# Swapping residues in an antibody Fv against a DUF2256 protein

The target is a DUF2256 domain-containing protein from Collinsella aerofaciens.

Target sequence: MIEKRCLYCGKKYLAKTKRSRFCSDRCRVNANREMIVVSKAPNTITVDTIAKSAVIMRGDAAFFDAAAQRGPVKYRKACRDISETVIEKLAEWGL

Starting Fv, numbered sequentially along each chain: VH: EVKLEESGGGLVQPGGSMKLSCVASRFNISNDQMNWVRQSPEKGLEWVAQISDKAMNYATHYAESVKGRFTISRDDSKSSVYLQMNNLRAEDTGIYYCTGGLRMNWGQGTLVTVSA VL: DIVMTQAAPSVPVTPGESVSISCRSSKSVKTLLGYDMLYWFLQRPGQSPQLLIYRATNRASGVPDRFSGSGSGTAFTLRISRVEAEDVGVYYCMQKGPSRHTFGAGTKLELK

The two are predicted to dock like this:
């Protein structure tokens, strides 16, 4: 059993093989539906790394966008700046 | 305040070469995708070349009109982006801007004139 | 590959009136997460372009609230309420892609 992180939801899970990508069939289907971009360059960030980063960054963008709108007033500008940085970086990566 | 400064433009004959430089001050460009954009009266703003950050392995992309003749590069330790232009043509004449960052900051531009 | 079309090469306007400038893309400018990567720039005579609107609807810092962006997907509009003399210049839309950017041909705002 190998401990891995799901490419879609980011949760730790126990995988039977190194080729496992998702903690569940639901996460696999959702990732395919969202058309997650895959890098194929041999000496660059791997497919698994890019996909994991995109899932984490997508969650962060949504969380900080919500905090910028409905969170404590004194933190709203900072949360907006974070969410917008994440959104723009994902777009530069094709995500 | 973010400042991008282009330099290296001037007069050059057709078939010649020239290297443009862009230096960023007061902000770190190492995590930013950076671009060269040129402007002429005939074509307006025209994207020329792009270089990605380390996360994308510094991948480069070029407009079809300059592919094979121009090379974009960067030196993050100097907060600099470069454009090597070879085999220059009259249609390459224009103001060349360095641009990039979160909000698409622009330099003041450097003029390149390709004329006999 | 994406073509950005600004159908009007110029728009004459009387100071104090409102105007709209259109921009259309040949393909959707949305990212996988649904964000419209459409940007508006103003270039005043003798100056570099300056960002007005990022991601279709967001005003850049220091841009007056009489500027607003709208639209989604392939059709976008920049609206300028109560035009002032300082608004004269060329307005460009741009699609920001992962591997390239594409500009419209520009729309010149002229005061009468």
């Amino acid at each position: 059993m190998i401990e891995k992180r799901c490419l879609y939801c980011g949760k730790k899970y126990l995988a039977k093989t190194k080729r496992s990508r998702f903690c569940s069939d639901r996460c696999r289907v959702n990732a395919n539906r969202e058309m997650i971009v895959v890098s194929k360059a041999p000496n660059t960030i791997t497919v698994d790394t890019i996909a994991k980063s995109a899932v984490i960054m997508r969650g962060d963008a949504a969380f900080f966008d919500a905090a910028a709108q409905r969170g404590p007033v004194k933190y709203r500008k900072a949360c907006r700046d974070i969410s917008e940085t994440v959104i723009e970086k994902l777009a530069e990566w094709g995500l | 305040e973010v400042k991008l400064e282009e330099s290296g433009g001037g007069l050059v004959q057709p078939g010649g070469s020239m290297k443009l430089s862009c230096v960023a001050s007061r902000f770190n460009i190492s995590n930013d995708q950076m671009n060269w954009v040129r402007q002429s009266p005939e074509k307006g703003l025209e994207w020329v070349a792009q270089i990605s950050d380390k996360a994308m392995n510094y991948a480069t992309h070029y407009a079809e009109s300059v592919k094979g003749r121009f090379t974009i590069s960067r030196d993050d330790s100097k907060s600099s982006v470069y454009l090597q232009m070879n085999n220059l043509r009259a249609e390459d004449t224009g103001i060349y801007y360095c641009t990039g960052g979160l909000r698409m900051n622009w330099g003041q531009g450097t003029l390149v004139t390709v004329s006999a | 590959d994406i073509v950005m079309t600004q159908a009007a090469p110029s728009v004459p306007v009387t100071p104090g009136e409102s105007v709209s400038i259109s921009c259309r893309s040949s393909k959707s400018v949305k990212t996988l997460l649904g964000y419209d990567m459409l940007y508006w720039f103003l270039q005043r005579p003798g100056q570099s372009p300056q960002l007005l609107i990022y991601r279709a609807t967001n005003r850049a810092s220091g841009v007056p609230d009489r500027f607003s962006g709208s639209g989604s997907g392939t059709a976008f509009t920049l609206r300028i309420s109560r035009v002032e003399a300082e608004d004269v210049g060329v307005y460009y839309c741009m699609q920001k892609g992962p591997s390239r950017h594409t500009f419209g041909a520009g729309t010149k705002l002229e005061l009468k």

All structures and outcomes here are computed predictions, and none comes from a binding experiment.

## VL T31Y and R55D

What do an aromatic ring in CDR-L1 and a charge reversal in CDR-L2 do? The calculation disfavors this mutant, so the starting design remains the incumbent. Neither has a reliable pose, so contacts cannot explain the difference.

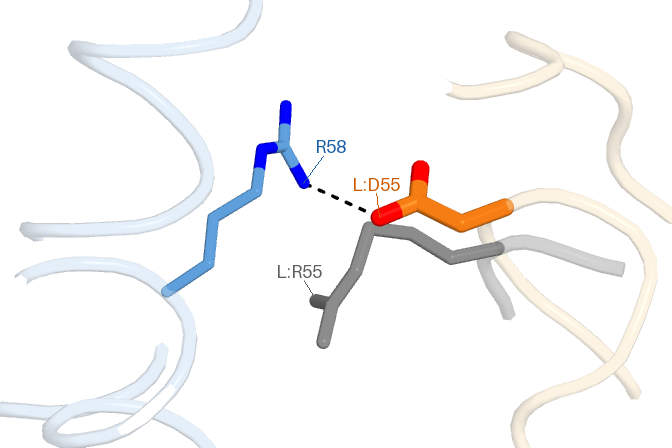
VL R55D near target Arg58, with the old binder laid onto the new pose; close-ups show old side chains in gray, new ones in orange and target residues in blue. Throughout, dashed lines are the polar contacts of just the one model drawn; the text counts only contacts that most of the models share.

## VH A55G and N57S, VL Y54R

How do smaller CDR-H2 side chains fare alongside a positive charge in the VL framework? The score is about the same, and the incumbent stays. VL Arg54 rests against target Glu84, while VH Gly55 and Ser57 make no lasting contact.

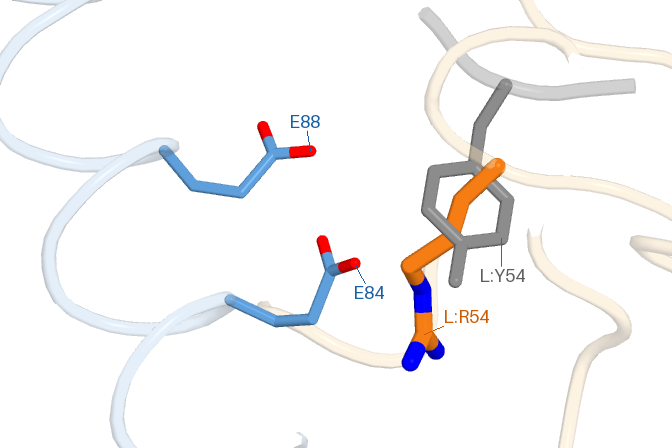
VL Y54R with target Glu84 and Glu88.

## VH N57S, VL Y39F

What if CDR-H2 trades an amide for a hydroxyl while CDR-L1 loses a hydroxyl? The swaps are predicted to be harmless but bring no gain, and neither is kept. The pose remains too uncertain to interpret.

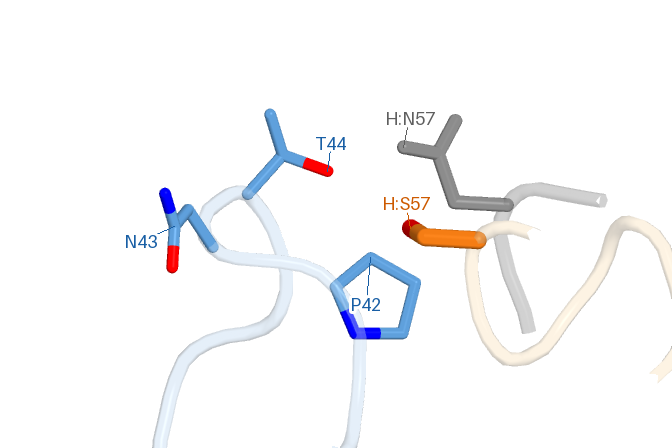
VH N57S with target Pro42, Asn43 and Thr44.

## VL L33I, Y39F and P98D

Do conservative CDR-L1 swaps and an acid in CDR-L3 matter? Predicted affinity is essentially unchanged, so the incumbent holds. The Fv still has no dependable placement on the target.

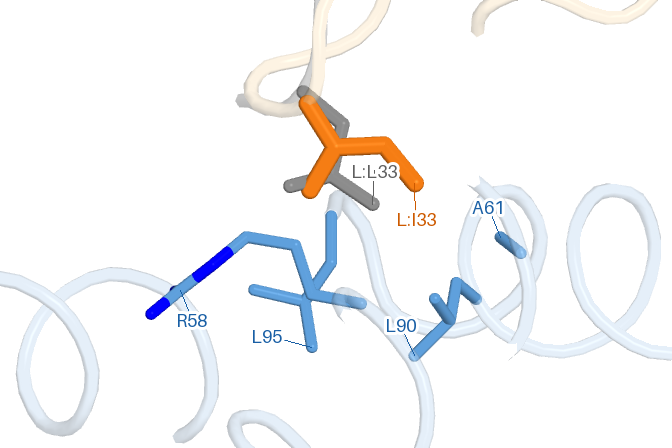
VL L33I with target Arg58, Ala61, Leu90 and Leu95.

## VL L33F

What happens when this CDR-L1 leucine becomes phenylalanine? The modelled interface improves, and the mutant becomes the incumbent.

A defined pose now emerges. VL Phe33 nestles among target Glu34, Val38, Ala54, Val55, Arg58, Leu90 and Leu95, and its backbone hydrogen-bonds to that of Leu95. This swap comes alone, so it earns the credit. A broad, flat ring probably fills this largely nonpolar pocket better than leucine or isoleucine.

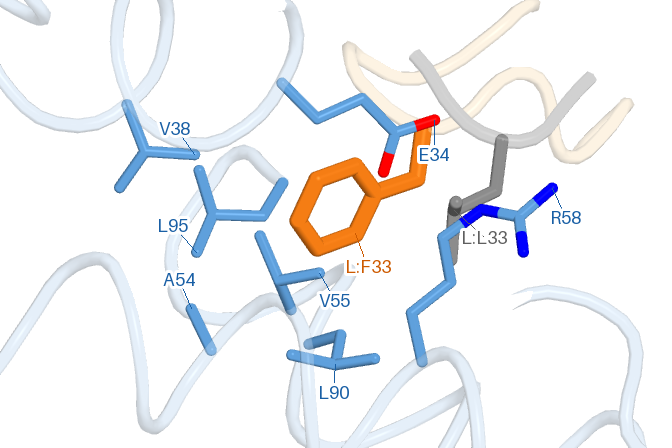
VL L33F with target Glu34, Val38, Ala54, Val55, Arg58, Leu90 and Leu95.

## VH Q33K and L102N, VL M37V

How does the Fv respond to lysine in CDR-H1, asparagine in CDR-H3 and valine in CDR-L1? Predicted affinity decreases, and the swaps are dropped.

VH Lys33 adds hydrogen bonding to the packing Gln33 had with target Glu92. VH Asn102 lies against target Glu88, where leucine touched Asp81 and Glu84, and VL Val37 keeps methionine's contact with target Ala91. The pose shifts: VH Asp32 gains a salt bridge to target Lys89, while VH Asp53 and Arg103 lose theirs to target Lys89 and Asp81. No single swap can be blamed.

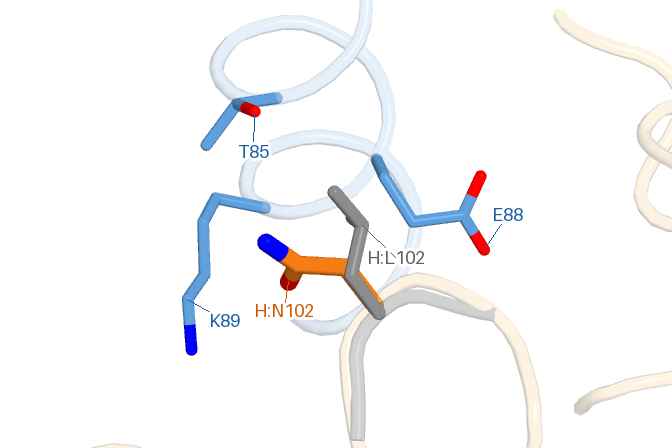
VH L102N with target Thr85, Glu88 and Lys89, the old binder laid onto the new pose.

## VH R103Y, VL Y39E and K96R

What comes of removing a CDR-H3 charge, adding an acid to CDR-L1 and exchanging bases in CDR-L3? The calculation has no clear preference, so the incumbent remains.

VH Tyr103 gives up arginine's salt bridge to target Asp81, and VL Glu39 loses tyrosine's hydrogen bond to target Glu88. VL Arg96 pairs with Glu88 as lysine did, and VL Arg55 now joins it, perhaps offsetting the losses.

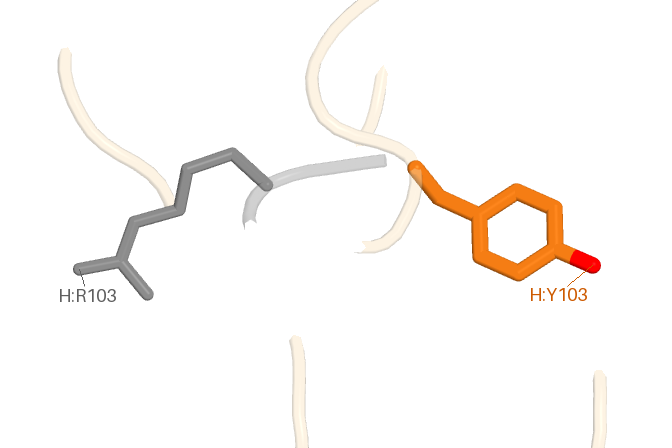
VH R103Y, the old binder laid onto the new pose, with no target residue close enough to draw.

## VH Q33R and L102P, VL A60N

What about arginine in CDR-H1, proline in CDR-H3 and asparagine in CDR-L2? This mutant is superior by the score, and all its swaps pass into the new incumbent.

Where VH Gln33 only leaned on target Glu92, Arg33 forms salt bridges with Glu88 and Glu92. VH Pro102 lies along target Glu84, Thr85 and Glu88, replacing leucine's contacts with Asp81 and Glu84. VH Ser52 and Met56 also engage Glu92, while VL position 60 makes no stable contact either way.

Arginine's broad charged tip plausibly spans neighboring glutamates in a way lysine did not, and proline may stiffen the loop, but neither effect is isolated.

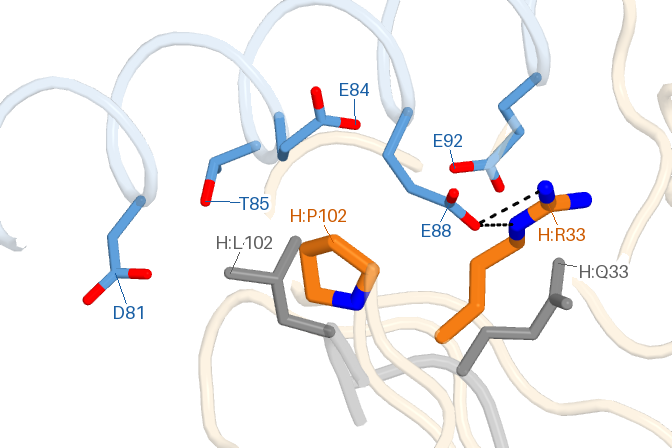
VH L102P and Q33R with target Asp81, Glu84, Thr85, Glu88 and Glu92.

## VH M56L, VL F33I

Are nonpolar side chains interchangeable in CDR-H2 and CDR-L1? The modelled interface deteriorates sharply, and the incumbent stands.

VH Leu56 touches target Glu92 and Trp93 just as methionine did. VL Ile33 keeps the backbone bond to target Leu95, but its packing shrinks to Arg58 and Leu90, losing Glu34, Val38, Ala54 and Leu95. VH Arg33 also loses its salt bridge to target Glu92. An underfilled pocket is a likely cause, though the swaps are not separated.

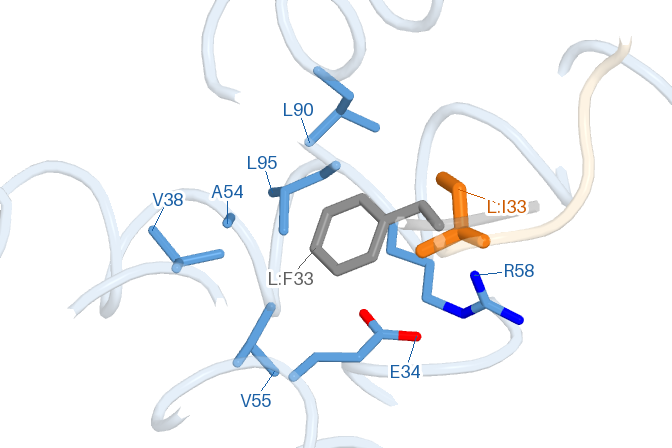
VL F33I with target Glu34, Val38, Ala54, Val55, Arg58, Leu90 and Leu95.

## VH R33N and P102D, VL Y54I

What follows from a neutral amide in CDR-H1, an acid in CDR-H3 and isoleucine in the VL framework? Predicted affinity decreases steeply, so none is retained.

VH Asn33 still touches target Glu92 but cannot form arginine's salt bridges. VH Asp102 hydrogen-bonds to target Thr85 but sacrifices proline's packing. VL Ile54 merely grazes target Glu88, whereas tyrosine lay against Arg80 and Glu84. Making the binder more negative opposite an acidic helix probably contributes.

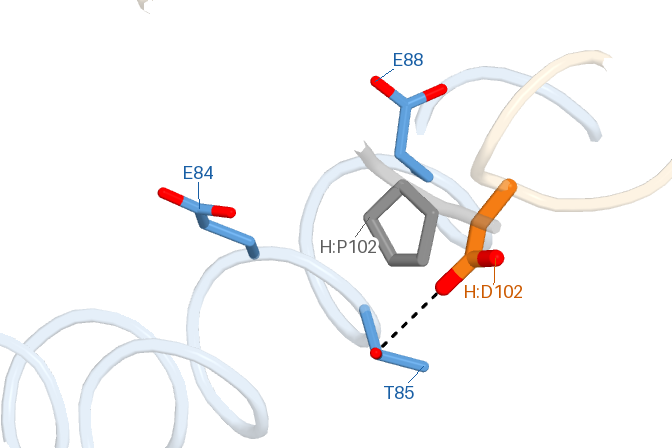
VH P102D with target Glu84, Thr85 and Glu88.

## VH D32Q and R103G

What happens when CDR-H1 sheds a negative charge and CDR-H3 a positive one? The calculation favors the pair, and this mutant takes over as incumbent.

VH Gln32 hydrogen-bonds to target Thr85, where aspartate had no persistent contact. VH Arg103 had a salt bridge to target Asp81 but also crowded the like-charged Arg80. Glycine gives up both and only brushes Glu84. Meanwhile, VH Arg33 gains packing on target Glu88, and VL Tyr39 bonds to target Glu84.

Arg103 may have been a mixed blessing, consistent with the lack of change when tyrosine replaced it among other swaps. The gain could equally come from Gln32.

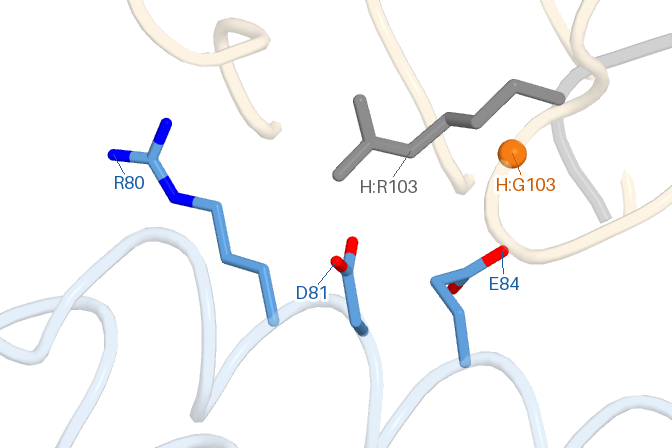
VH R103G with target Arg80, Asp81 and Glu84.

## VH R33Q, VL F33L

What if position 33, in CDR1 of each chain, returns to its starting residue? The double reversion is predicted to be harmful and is discarded.

VH Gln33 touches target Glu88 and hydrogen-bonds to Glu92, but the salt bridges vanish. VL Leu33 keeps the backbone bond to target Leu95 while losing the contact with Ala54 and the hydrogen bond to Arg58. Both charge pairing and pocket filling appear to suffer.

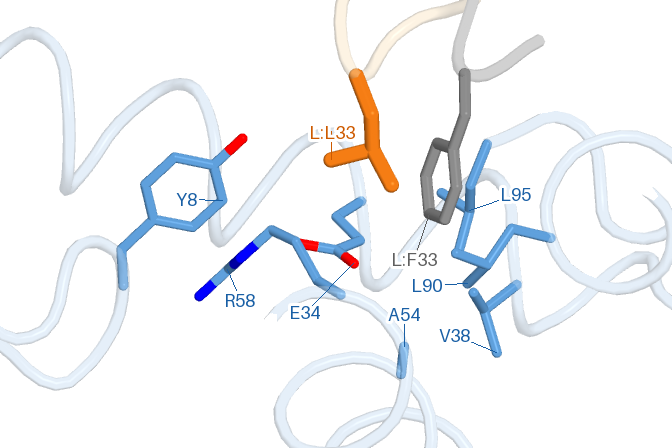
VL F33L with target Val38, Ala54, Arg58, Leu90 and Leu95 among the surrounding residues.

## VH N31Y, VL Y39R

How do tyrosine in CDR-H1 and arginine in CDR-L1 fare? The mutant is inferior by the score, leaving the incumbent in place.

VH Tyr31 loses asparagine's faint contact with target Thr85. VL Arg39 replaces a hydrogen bond to target Glu84 with salt bridges to Glu84 and Glu88. However, VH Arg33 stops packing on Glu88, and VH Asp53 sits near the like-charged target Glu92. The new arginine may compete for a glutamate that is already well paired.

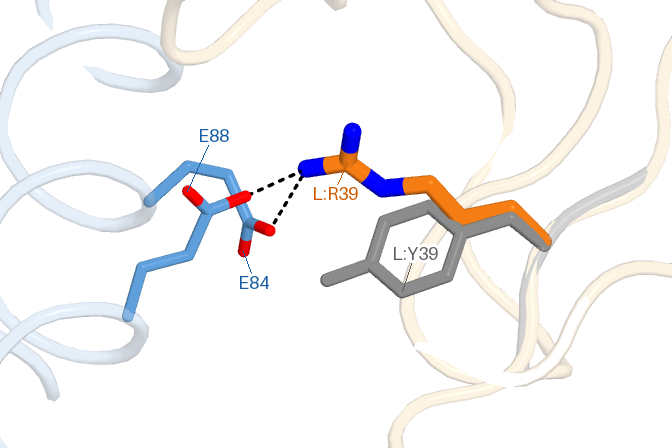
VL Y39R with target Glu84 and Glu88, the old binder laid onto the new pose.

## VH D53N, VL R59F and P98T

What is the effect of neutralizing charges in CDR-H2 and CDR-L2 while replacing a CDR-L3 proline? The calculation strongly disfavors the combination, and the incumbent is kept.

VH Asp53 formed a salt bridge with target Lys89, which asparagine scarcely reaches. VL Phe59 and Thr98 lose only glancing contacts, the former with target Arg80 and the latter with Ala91 and Glu92. VH Arg33 also loses its packing on target Glu88. The broken salt bridge is the likeliest cause, although it is not tested alone.

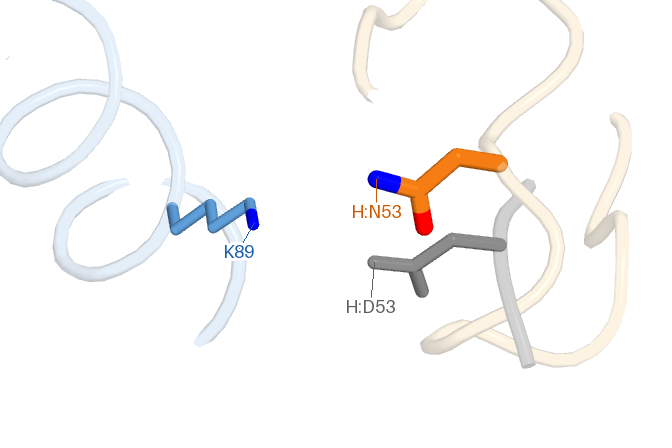
VH D53N with target Lys89.

## VH N31T and G101E, VL Y54W

What do threonine in CDR-H1, glutamate in CDR-H3 and a larger VL framework ring do together? The modelled interface deteriorates, and the swaps are set aside.

VL Trp54 keeps tyrosine's contacts with target Arg80 and Glu84 and adds Ala68. VH Thr31 no longer skims target Thr85, and VH Gln32 loses its bond there. VH Glu101 puts a negative charge beside target Glu88, which glycine hardly touched, and VH Arg33 loses its salt bridge to that residue. Repulsion may outweigh the added packing.

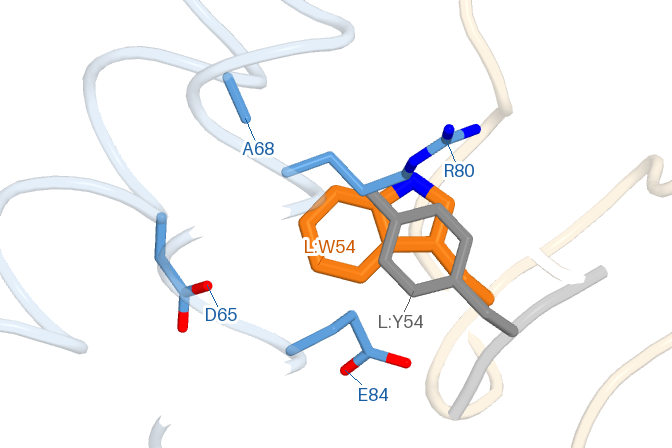
VL Y54W with target Asp65, Ala68, Arg80 and Glu84.

## What the target wants

The best design carries VH D32Q, Q33R, L102P and R103G with VL L33F and A60N. It is far superior to the start by the score, and its interface is predicted with confidence.

Final Fv: VH: EVKLEESGGGLVQPGGSMKLSCVASRFNISNQRMNWVRQSPEKGLEWVAQISDKAMNYATHYAESVKGRFTISRDDSKSSVYLQMNNLRAEDTGIYYCTGGPGMNWGQGTLVTVSA VL: DIVMTQAAPSVPVTPGESVSISCRSSKSVKTLFGYDMLYWFLQRPGQSPQLLIYRATNRNSGVPDRFSGSGSGTAFTLRISRVEAEDVGVYYCMQKGPSRHTFGAGTKLELK

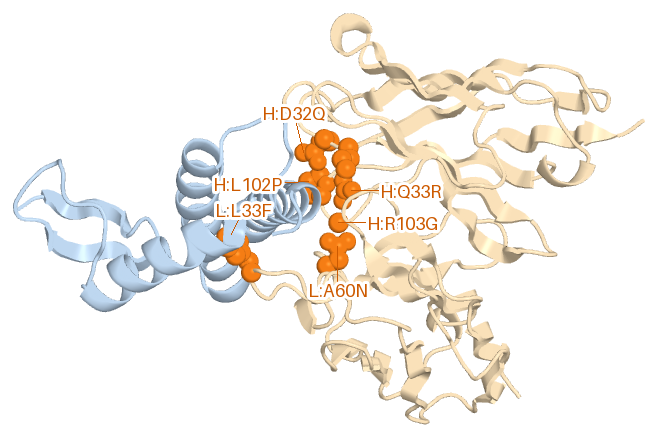
The whole final complex, with the target in pale blue, the binder in pale orange and side chains that differ from the start as orange spheres.

Most clearly, the predictions favor an aromatic ring at VL 33, set among target Ala54, Arg58, Leu90 and Leu95. Nearby, VL Thr31 and Leu32 contact target Leu95, and VL Tyr35 and Met37 cover target Ile87.

They also favor well-placed charges, though this evidence comes from combined swaps. VH Arg33 pairs with target Glu88 and Glu92, and VH Asp53 with target Lys89. VL Arg55 meets target Asp65 and Glu84, and VL Lys96 meets Glu88.

Neutral side chains complete the modelled interface. VH Gln32 and Ser52 hydrogen-bond to target Thr85 and Glu92, and VL Tyr39 and Asn58 to target Glu84 and Gln69. VH Met56 packs against target Pro42, Glu92 and Trp93, and VL Tyr54 against target Arg80 and Glu84. A compact, uncharged CDR-H3, with VH Pro102 on target Asp81, seems to suit the helix.

The predictions argue against shrinking VL Phe33, neutralizing VH Arg33 or Asp53, and placing acids at VH 101 or 102. Nor is positive charge favored everywhere on this acidic face: the mutant with VL Arg39 gains salt bridges, yet its predicted affinity decreases.